The target was mouse B box and SPRY domain-containing protein (Bspry).

Target sequence: SPLLTQLWAASVLGSLSGVEEVLIDERTVSPLLHLSEDRRTLTFIAKKSKVCSDEPERFDHWPNALAATAFQTGLHAWIVNVKHSCAYKVGVASDQLPRKGSGNDCRLGHNAFSWVFSRYDQEFCFSHNGYHEPLPLLRCPAQLGMLLDLQAGELVFYEPASGTVLHIHRASFPQVLFPVFAVADQLISIVRGPLAT

Starting nanobody, numbered sequentially along the chain: EVQLVESGGGVVQPGGSLRLSCAASGFTFSSYAMYWYRQAAGIERELIASIYSGGSTNYVDSVKGRFTISRDNSENTMYLQMNSLRAEDTGLYYCASRDIYEGWTTEYDFDYWGQGTLVTVSS

A model of the two together, with the target as the first chain:
Amino acid sequence: SPLLTQLWAASVLGSLSGVEEVLIDERTVSPLLHLSEDRRTLTFIAKKSKVCSDEPERFDHWPNALAATAFQTGLHAWIVNVKHSCAYKVGVASDQLPRKGSGNDCRLGHNAFSWVFSRYDQEFCFSHNGYHEPLPLLRCPAQLGMLLDLQAGELVFYEPASGTVLHIHRASFPQVLFPVFAVADQLISIVRGPLAT
Amino acid sequence: EVQLVESGGGVVQPGGSLRLSCAASGFTFSSYAMYWYRQAAGIERELIASIYSGGSTNYVDSVKGRFTISRDNSENTMYLQMNSLRAEDTGLYYCASRDIYEGWTTEYDFDYWGQGTLVTVSS
């Protein structure tokens, strides 16, 4: 990887004094997902759970979930272990992301309310508003780091083990953003920070 | 009509091997991700392996290194080669398919399952 990319990642991680505590909001979790007791692991299940409570906040069609903590200002980082899934999306979503229905307005990356790094099969993309930017990664990352700088209007996806920046998206983000997740194969897990690699 | 038919189950000693097959018909097999699930008595079905049309494969940790999923698109058949079998691998093994044209679909009208093939590992 480029030396500047590694120096940037090390500097950013050092300035944060580690990554944030991010936990899944149980009320948002799709019935296609099982949430672990520690609220960090989403597991894709074969059939919709019949025991899911009826919450206004719950995604009812797509296998999505939101974190409990919203970001409104500042610099935030979190890491997701994606080693076990060949079909996932991770990123940020506006508080205005619709929760109900089978349309694209609830489908991460296919609307103006969500910004995600996605994997499907051997393909990686950054997706927003129905535009899918292919990311020609040389290797499948085992962990995916996200760094959100709301003052600069930057969302950075990086590989924590190497410090390699995988993608940077610059935008005027809405005032309230949540970490957002989807998984359609096996599981993904939010890594407790700082990561002991 | 979509059909998935598993075969190859049986009784085997610990440490032994079996090869499961899933013959598919009624859809364009080469376009779909295919999955193996297993269900032990009293436990919900667990996904153990997946294979995508572009060649990605994925395994649960308990079978990684011992099981190999593969597919033959010309024969519309998926396989699970199971080596170094253990008593805890005993269960009913199901194949399943999904519509990959939608990618992340949850409209499981397209979510087809076989009837299962029994694997018993006994000593």

Every structure and outcome described here was computed rather than measured.

## Step 1: T106F

The predicted consequence of T106F for complex formation was a slight gain, making this variant the incumbent, or best design so far. In the binder's CDR3 loop, T106 had only grazed target H61. The phenylalanine lay against target P63, A87, Y88, K89 and A184. A broad ring probably suited this patch, since even lysine offers a nonpolar stretch of side chain to rest on.

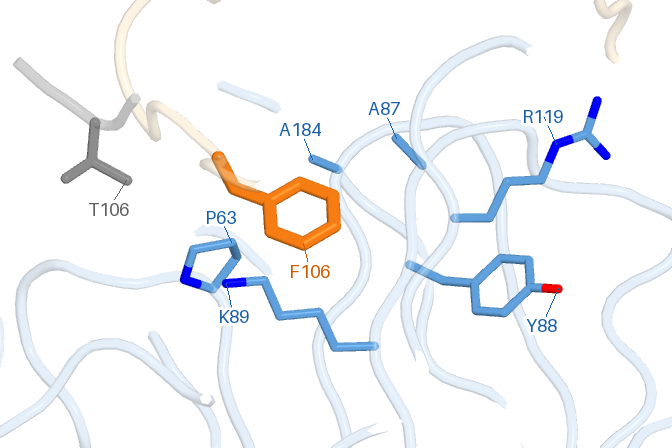
T106F near target P63, A87, Y88, K89 and A184, with the old side chain in gray overlaid on the new pose, the new one in orange and target residues in blue. In every panel, a dashed line is a polar contact in that particular model; the text counts only contacts that most of the models share.

## Step 2: E102G/G103D/F106L

The E102G/G103D/F106L variant, set against the incumbent, was predicted to be an equivalent binder and was not kept. The binder shifted, and L106 held none of the ring's contacts. D103, however, formed a salt bridge and a backbone hydrogen bond with target R107, while binder E44 paired with target K47. The new polar contacts may have offset the lost packing.

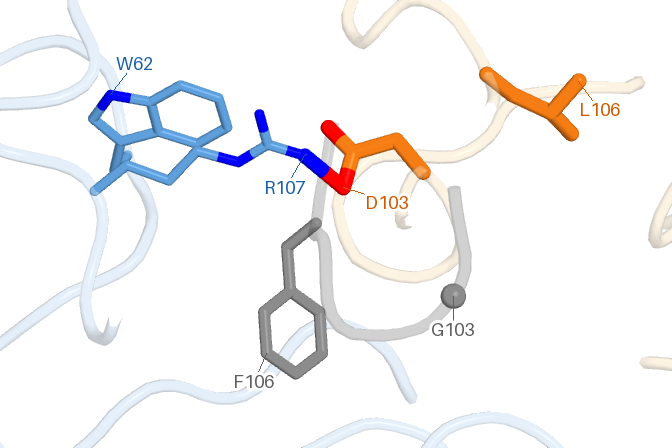
F106L and G103D, with target W62 and R107.

## Step 3: Y101P/F106T

For Y101P/F106T, computed affinity was similar to that of the incumbent, which stayed. In a shifted pose, the restored threonine sat against target L32, away from the patch the ring had covered. P101 met target Y120, whereas Y101 had lacked a stable partner, and binder L47 reached target F44. Contacts seem to have been traded roughly evenly.

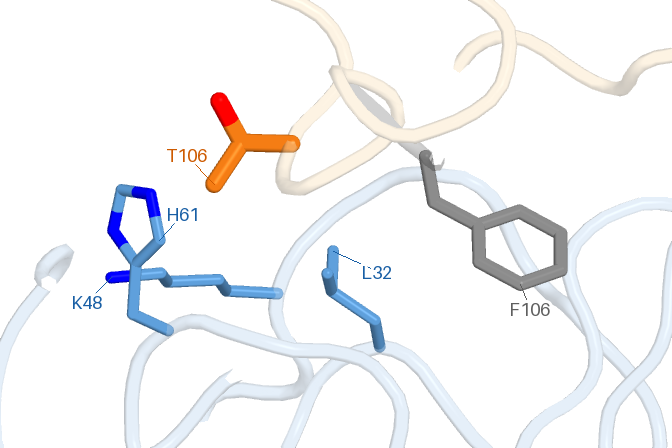
F106T, with target L32, K48 and H61.

## Step 4: F106L/F110Y

In the prediction, F106L/F110Y looked like a move backward, and it was dropped. L106 merely brushed target H61, and Y110 lost the faint touch that F110 had made with target F44. Binder R98 also lost its hydrogen bond to the backbone of target A184. Giving up the ring's packing with little in return is a plausible cause, although the two replacements were not separated.

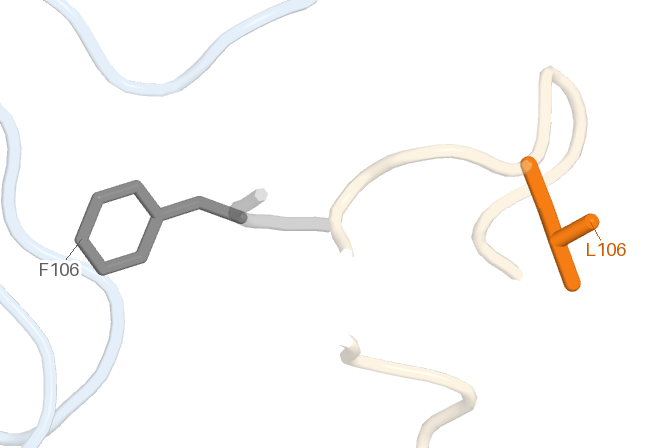
F106L, with no target residue near enough to draw.

## Step 5: Y101P/E102S/F106L

For the binder carrying Y101P/E102S/F106L, modelled association was slightly favored over the incumbent, and all three replacements were carried forward. Their own contacts did not explain this: P101 had no stable partner, S102 grazed target Y120, and L106 grazed target W62 and R107. The benefit may have been indirect, because binder Y108 now lay against target W62 and A184, and binder L47 gained a backbone hydrogen bond to target Q186.

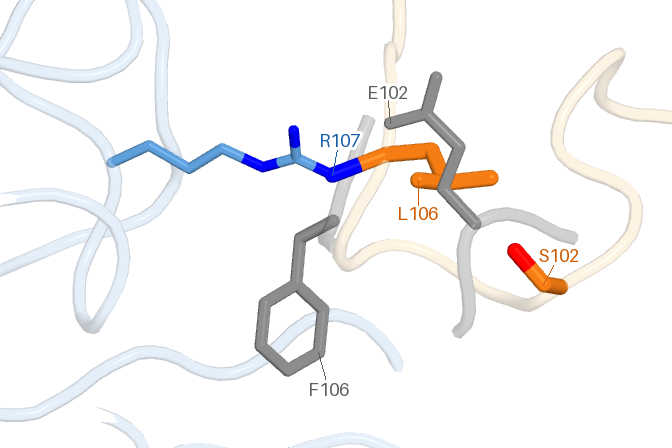
F106L and E102S, with target R107.

## Step 6: S102K/T105D

Under S102K/T105D, predicted affinity moved upward, and the variant became the incumbent. Binder T105 had hovered at the edge of target K89, R107 and H110, a basic cluster well suited to an acidic side chain. D105 formed a salt bridge with K89 and both hydrogen-bonded to and rested against H110. Binder K102, like the serine before it, only skimmed target Y120, so the contacts pointed to the aspartate as the likelier contributor.

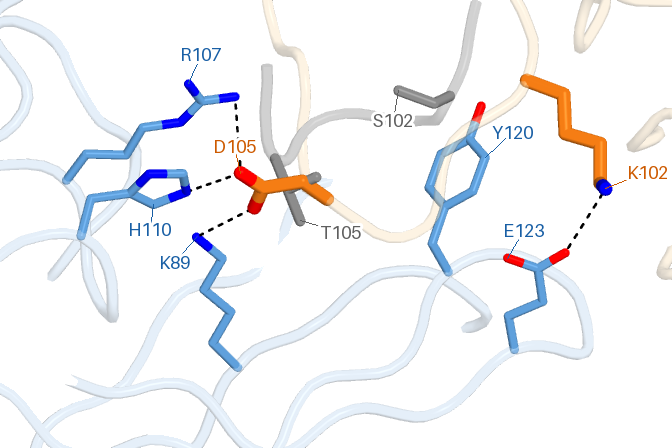
T105D and S102K, with target K89, R107, H110, Y120 and E123.

## Step 7: E107T

E107T made no real difference to predicted complex formation and was not adopted. Binder E107 had formed a salt bridge with target R107, whereas the threonine found no lasting partner. The pose moved, and binder D105 lost its bridge to target K89. New contacts may have compensated: binder I100 met target Y120, and binder W104 hydrogen-bonded to the backbone of target R119.

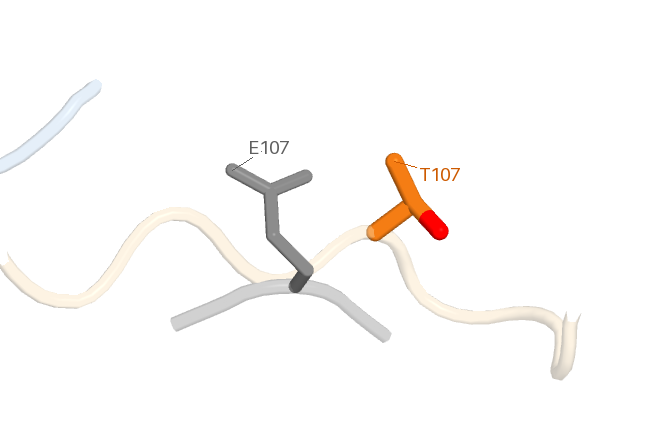
E107T, with no target residue within drawing range.

## Step 8: D99I/P101Y/Y112S

The D99I/P101Y/Y112S variant was modelled as binding about as well as the incumbent, which remained. Binder positions 99 and 112 made no consistent target contact before or after. Y101 settled against target Y120, a contact the proline had lacked, while binder S56 in CDR2 exchanged some partners. An added aromatic contact thus did not guarantee a better design.

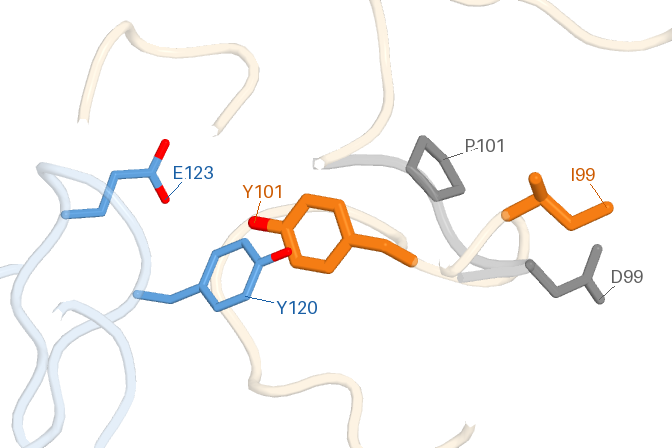
P101Y and D99I, with target Y120 and E123.

## Step 9: P101Y/K102E/D105S

For P101Y/K102E/D105S, computed affinity was lower than the incumbent's, and the variant was set aside. The neutral S105 kept none of the aspartate's contacts with target K89 and H110. In the shifted pose, E102 formed a salt bridge with target R107, while binder L106 lost its backbone bond to that residue. The result suggested that an acid elsewhere in the loop could not simply stand in for D105.

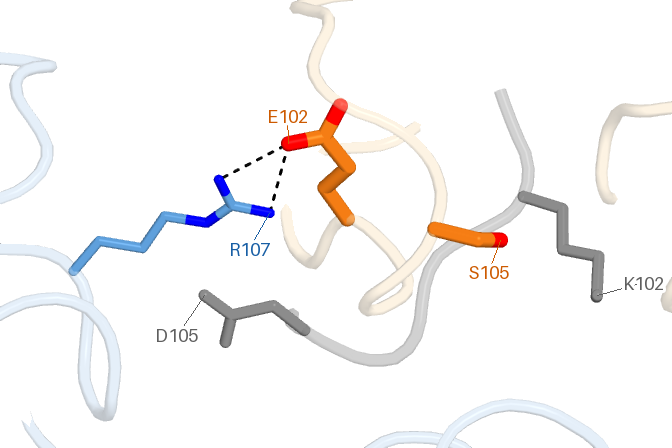
D105S and K102E, with target R107.

## Step 10: K102S

K102S looked like a wash in the prediction, so the lysine stayed. Either side chain made only glancing contact with target Y120. The comparison was useful because it undid half of step 6: with serine restored and D105 retained, the design held its level, which singled out T105D as the main source of that gain.

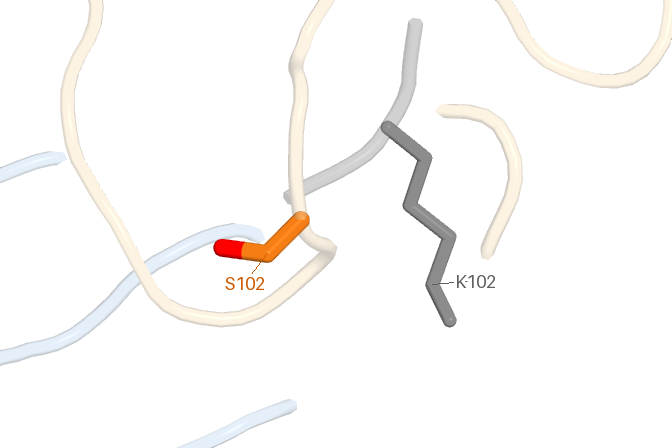
K102S, with no target residue close enough to show.

## Step 11: L106W/E107T

With L106W/E107T, modelled association was favored over the incumbent, and both replacements were kept. L106 had rested on target A87. The tryptophan spread across target A87, Y88, K89, Y120, A182 and A184 while preserving the backbone hydrogen bond to target R107. Binder T107 gave up the glutamate's salt bridge. Since E107T alone had been neutral, the large indole ring probably supplied the gain, filling much of the patch once covered by F106.

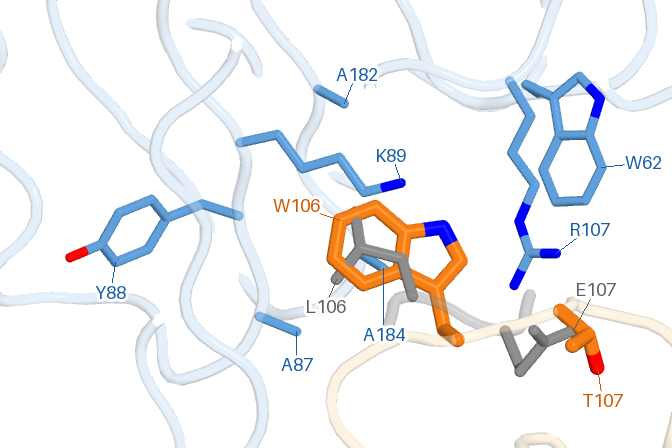
L106W and E107T, with target W62, A87, Y88, K89, R107, A182 and A184.

## Step 12: Y32N/P101Y/W104H

Under Y32N/P101Y/W104H, expected affinity hardly moved, and the incumbent stood. Binder W104 had lain against target H110, C125, S127 and H132, with a hydrogen bond to H132. The smaller histidine kept only the packing with H132. Y101 may have made up the difference by leaning on and hydrogen-bonding to target R107. Position 32, in CDR1, had no stable target contact in either form.

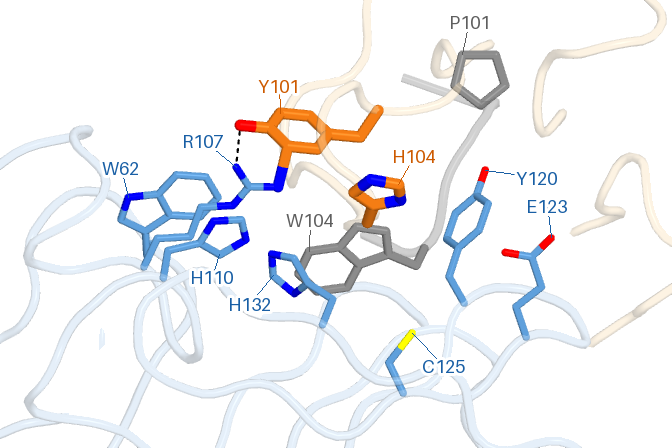
W104H and P101Y, with target residues including R107, H110, C125 and H132.

## Step 13: P101Y/W104H

The predicted consequence of P101Y/W104H for complex formation was a loss, and the pair was not kept. H104 again retained only target H132, while Y101 touched target R107 without the hydrogen bond seen in step 12. The two variants differed only at binder position 32, which did not engage the target, so direct contacts there could not explain their different outcomes.

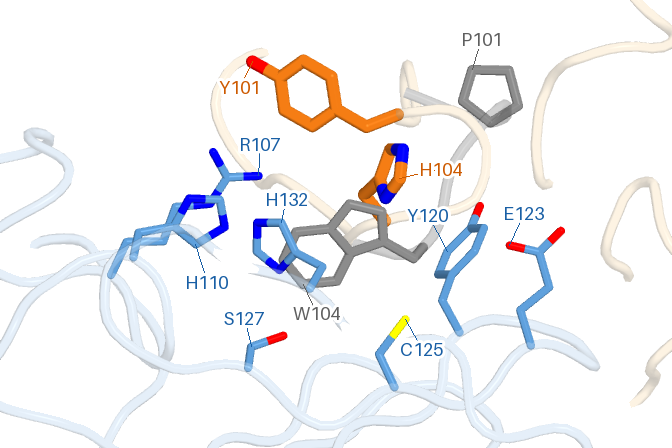
W104H and P101Y, with target residues including R107, H110, S127 and H132.

## Step 14: S53R

The S53R variant was predicted to be equivalent to the incumbent and was not retained. An arginine in CDR2 near target D121 might have been expected to form a salt bridge, but it only skimmed that residue, as the serine had. Opposite charges need a suitable geometry as well as proximity, and this position apparently did not offer one.

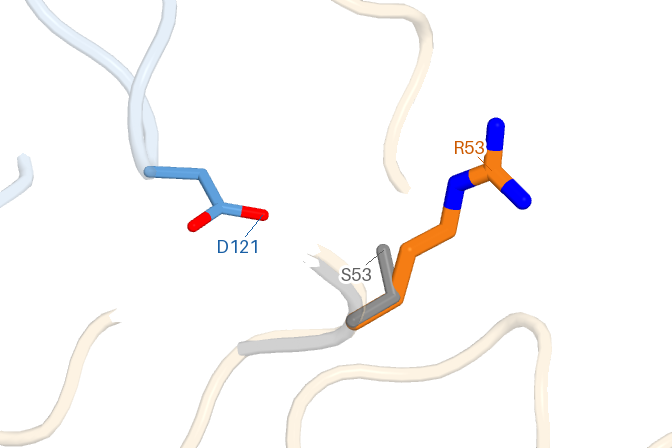
S53R, with target D121.

## Step 15: S97R/P101Y/W104H

For S97R/P101Y/W104H, computed affinity was slightly higher, giving a new incumbent. Where P101 had grazed target Y120, Y101 lay against target W62, P63, K89, A182 and A184. H104 hydrogen-bonded to target S118 and, through its backbone, to target H110. Binder R98 gained bonds to the backbone of target I45 and A46, although D105 lost its salt bridges. Only S97R distinguished this variant from step 13. Because R97 had no stable target contact, it presumably acted by rearranging CDR3.

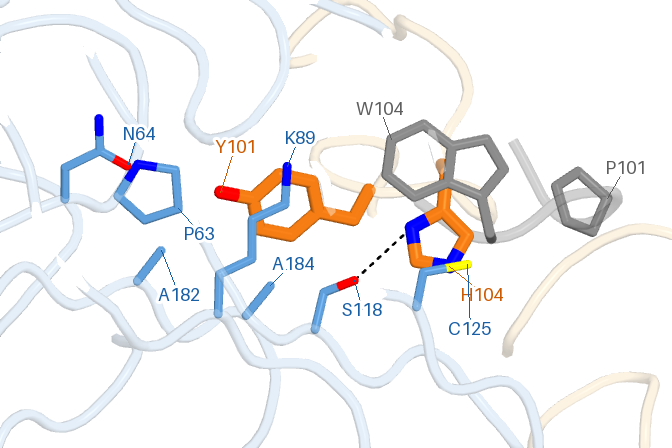
W104H and P101Y, with target P63, N64, K89, S118, C125, A182 and A184.

## Step 16: Y32N/I100T

Y32N/I100T looked like a setback in the model and was discarded. Binder I100 had nestled against target F44, W62 and P63, a hydrophobic group suited to isoleucine. The smaller, more polar threonine met target Y120 instead, the pose shifted, and binder R98 lost its bond to target I45. Position 32 still had no partner, making the lost hydrophobic packing a plausible but unproven cause.

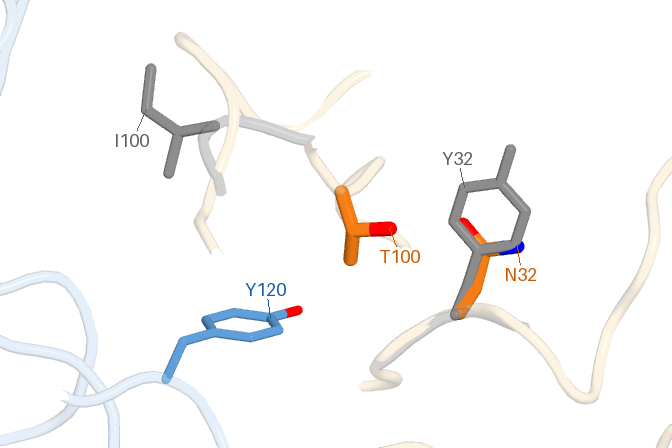
I100T and Y32N, with target Y120.

## Step 17: D99I/I100T

For the binder carrying D99I/I100T, predicted association was on par with the incumbent, which stayed. T100 again gave up the contacts with target F44, W62 and P63. This time I99 rested on target Y120 and A184, where D99 had made no lasting contact, and binder Y101 hydrogen-bonded to target E123. These additions may have balanced the loss.

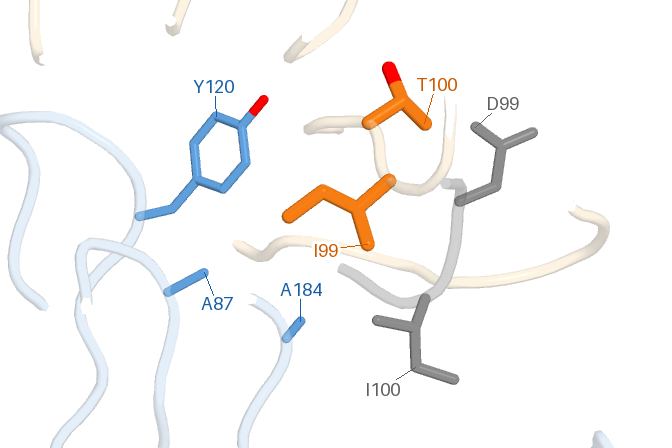
I100T and D99I, with target A87, Y120 and A184.

## Step 18: D99I/Y112S

Under D99I/Y112S, computed affinity moved downward, and neither replacement was kept. Neither position engaged the target before or after, so their own contacts offered no explanation. The pose changed, however, and binder R98 left target F44 and I45 for target A184. Both replacements had been tolerated in step 8, suggesting that their effect depended on the surrounding loop.

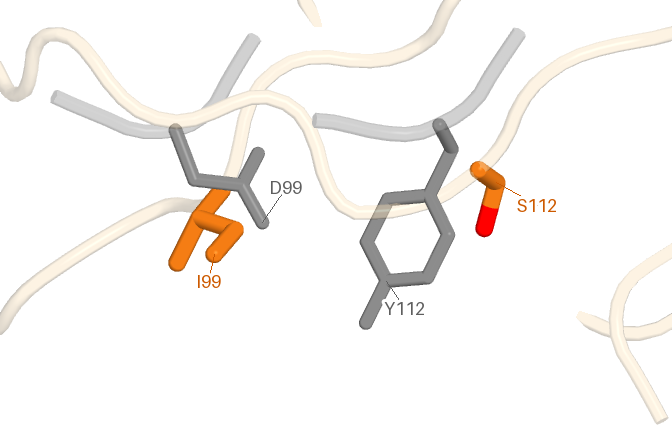
D99I and Y112S, with no target residue near enough to draw.

## Step 19: Y35H/R97S

The predicted consequence of Y35H/R97S for complex formation was a slight gain, and the variant became the incumbent. Binder Y35, in CDR1, had brushed target A184, while neither H35 nor S97 held a target contact. Elsewhere, binder D105 recovered its salt bridge with target K89, binder D99 hydrogen-bonded to target Y120, and binder Y101 met target E123, although some CDR2 contacts disappeared. The effect appeared indirect and could not be assigned to either replacement.

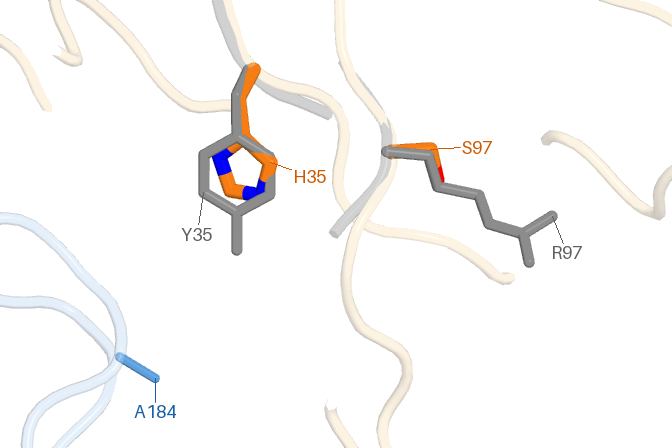
Y35H and R97S, with target A184.

## What the predictions favored

The design from step 19 was the best overall. It carried Y35H/E102K/W104H/T105D/T106W/E107T relative to the start, ranked far above it in predicted binding, and had a confidently modelled interface.

Final sequence: EVQLVESGGGVVQPGGSLRLSCAASGFTFSSYAMHWYRQAAGIERELIASIYSGGSTNYVDSVKGRFTISRDNSENTMYLQMNSLRAEDTGLYYCASRDIYKGHDWTYDFDYWGQGTLVTVSS

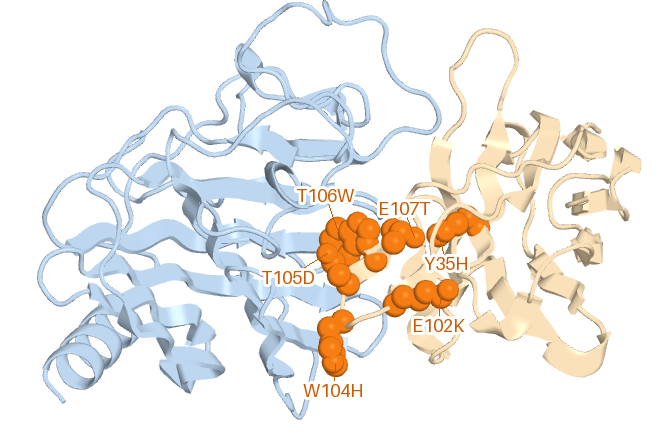
The whole final complex, with the target in pale blue, the binder in pale orange and side chains that differ from the start as orange spheres.

The predictions most clearly favored two neighbors in CDR3. One was an aspartate at 105, facing target K89, R107 and H110. The other was a large aromatic at 106, finally tryptophan, covering target A87, Y88, K89, Y120 and A184. Smaller residues at 106 kept pace or edged ahead only alongside other replacements.

Several original residues carried the rest of the modelled interface, although they were never varied. In CDR2, aromatic Y52 and the small or polar G54, S56 and N58 engaged the target surface around C86, D121 and D185. Binder R98 and Y108 rested on target F44 and bonded to the target backbone, while framework residues met target A46 and Q186.

The predictions gave no reward for positive charge at binder positions 53 or 102, and they disfavored a variant that moved the acid from 105 to 102. Shrinking I100 or W104, or changing D99 and Y112 together, was risky, with outcomes that depended on the accompanying replacements. Above all, the models favored a loop that presented its acid to the target's basic cluster and its broad ring to the adjoining patch.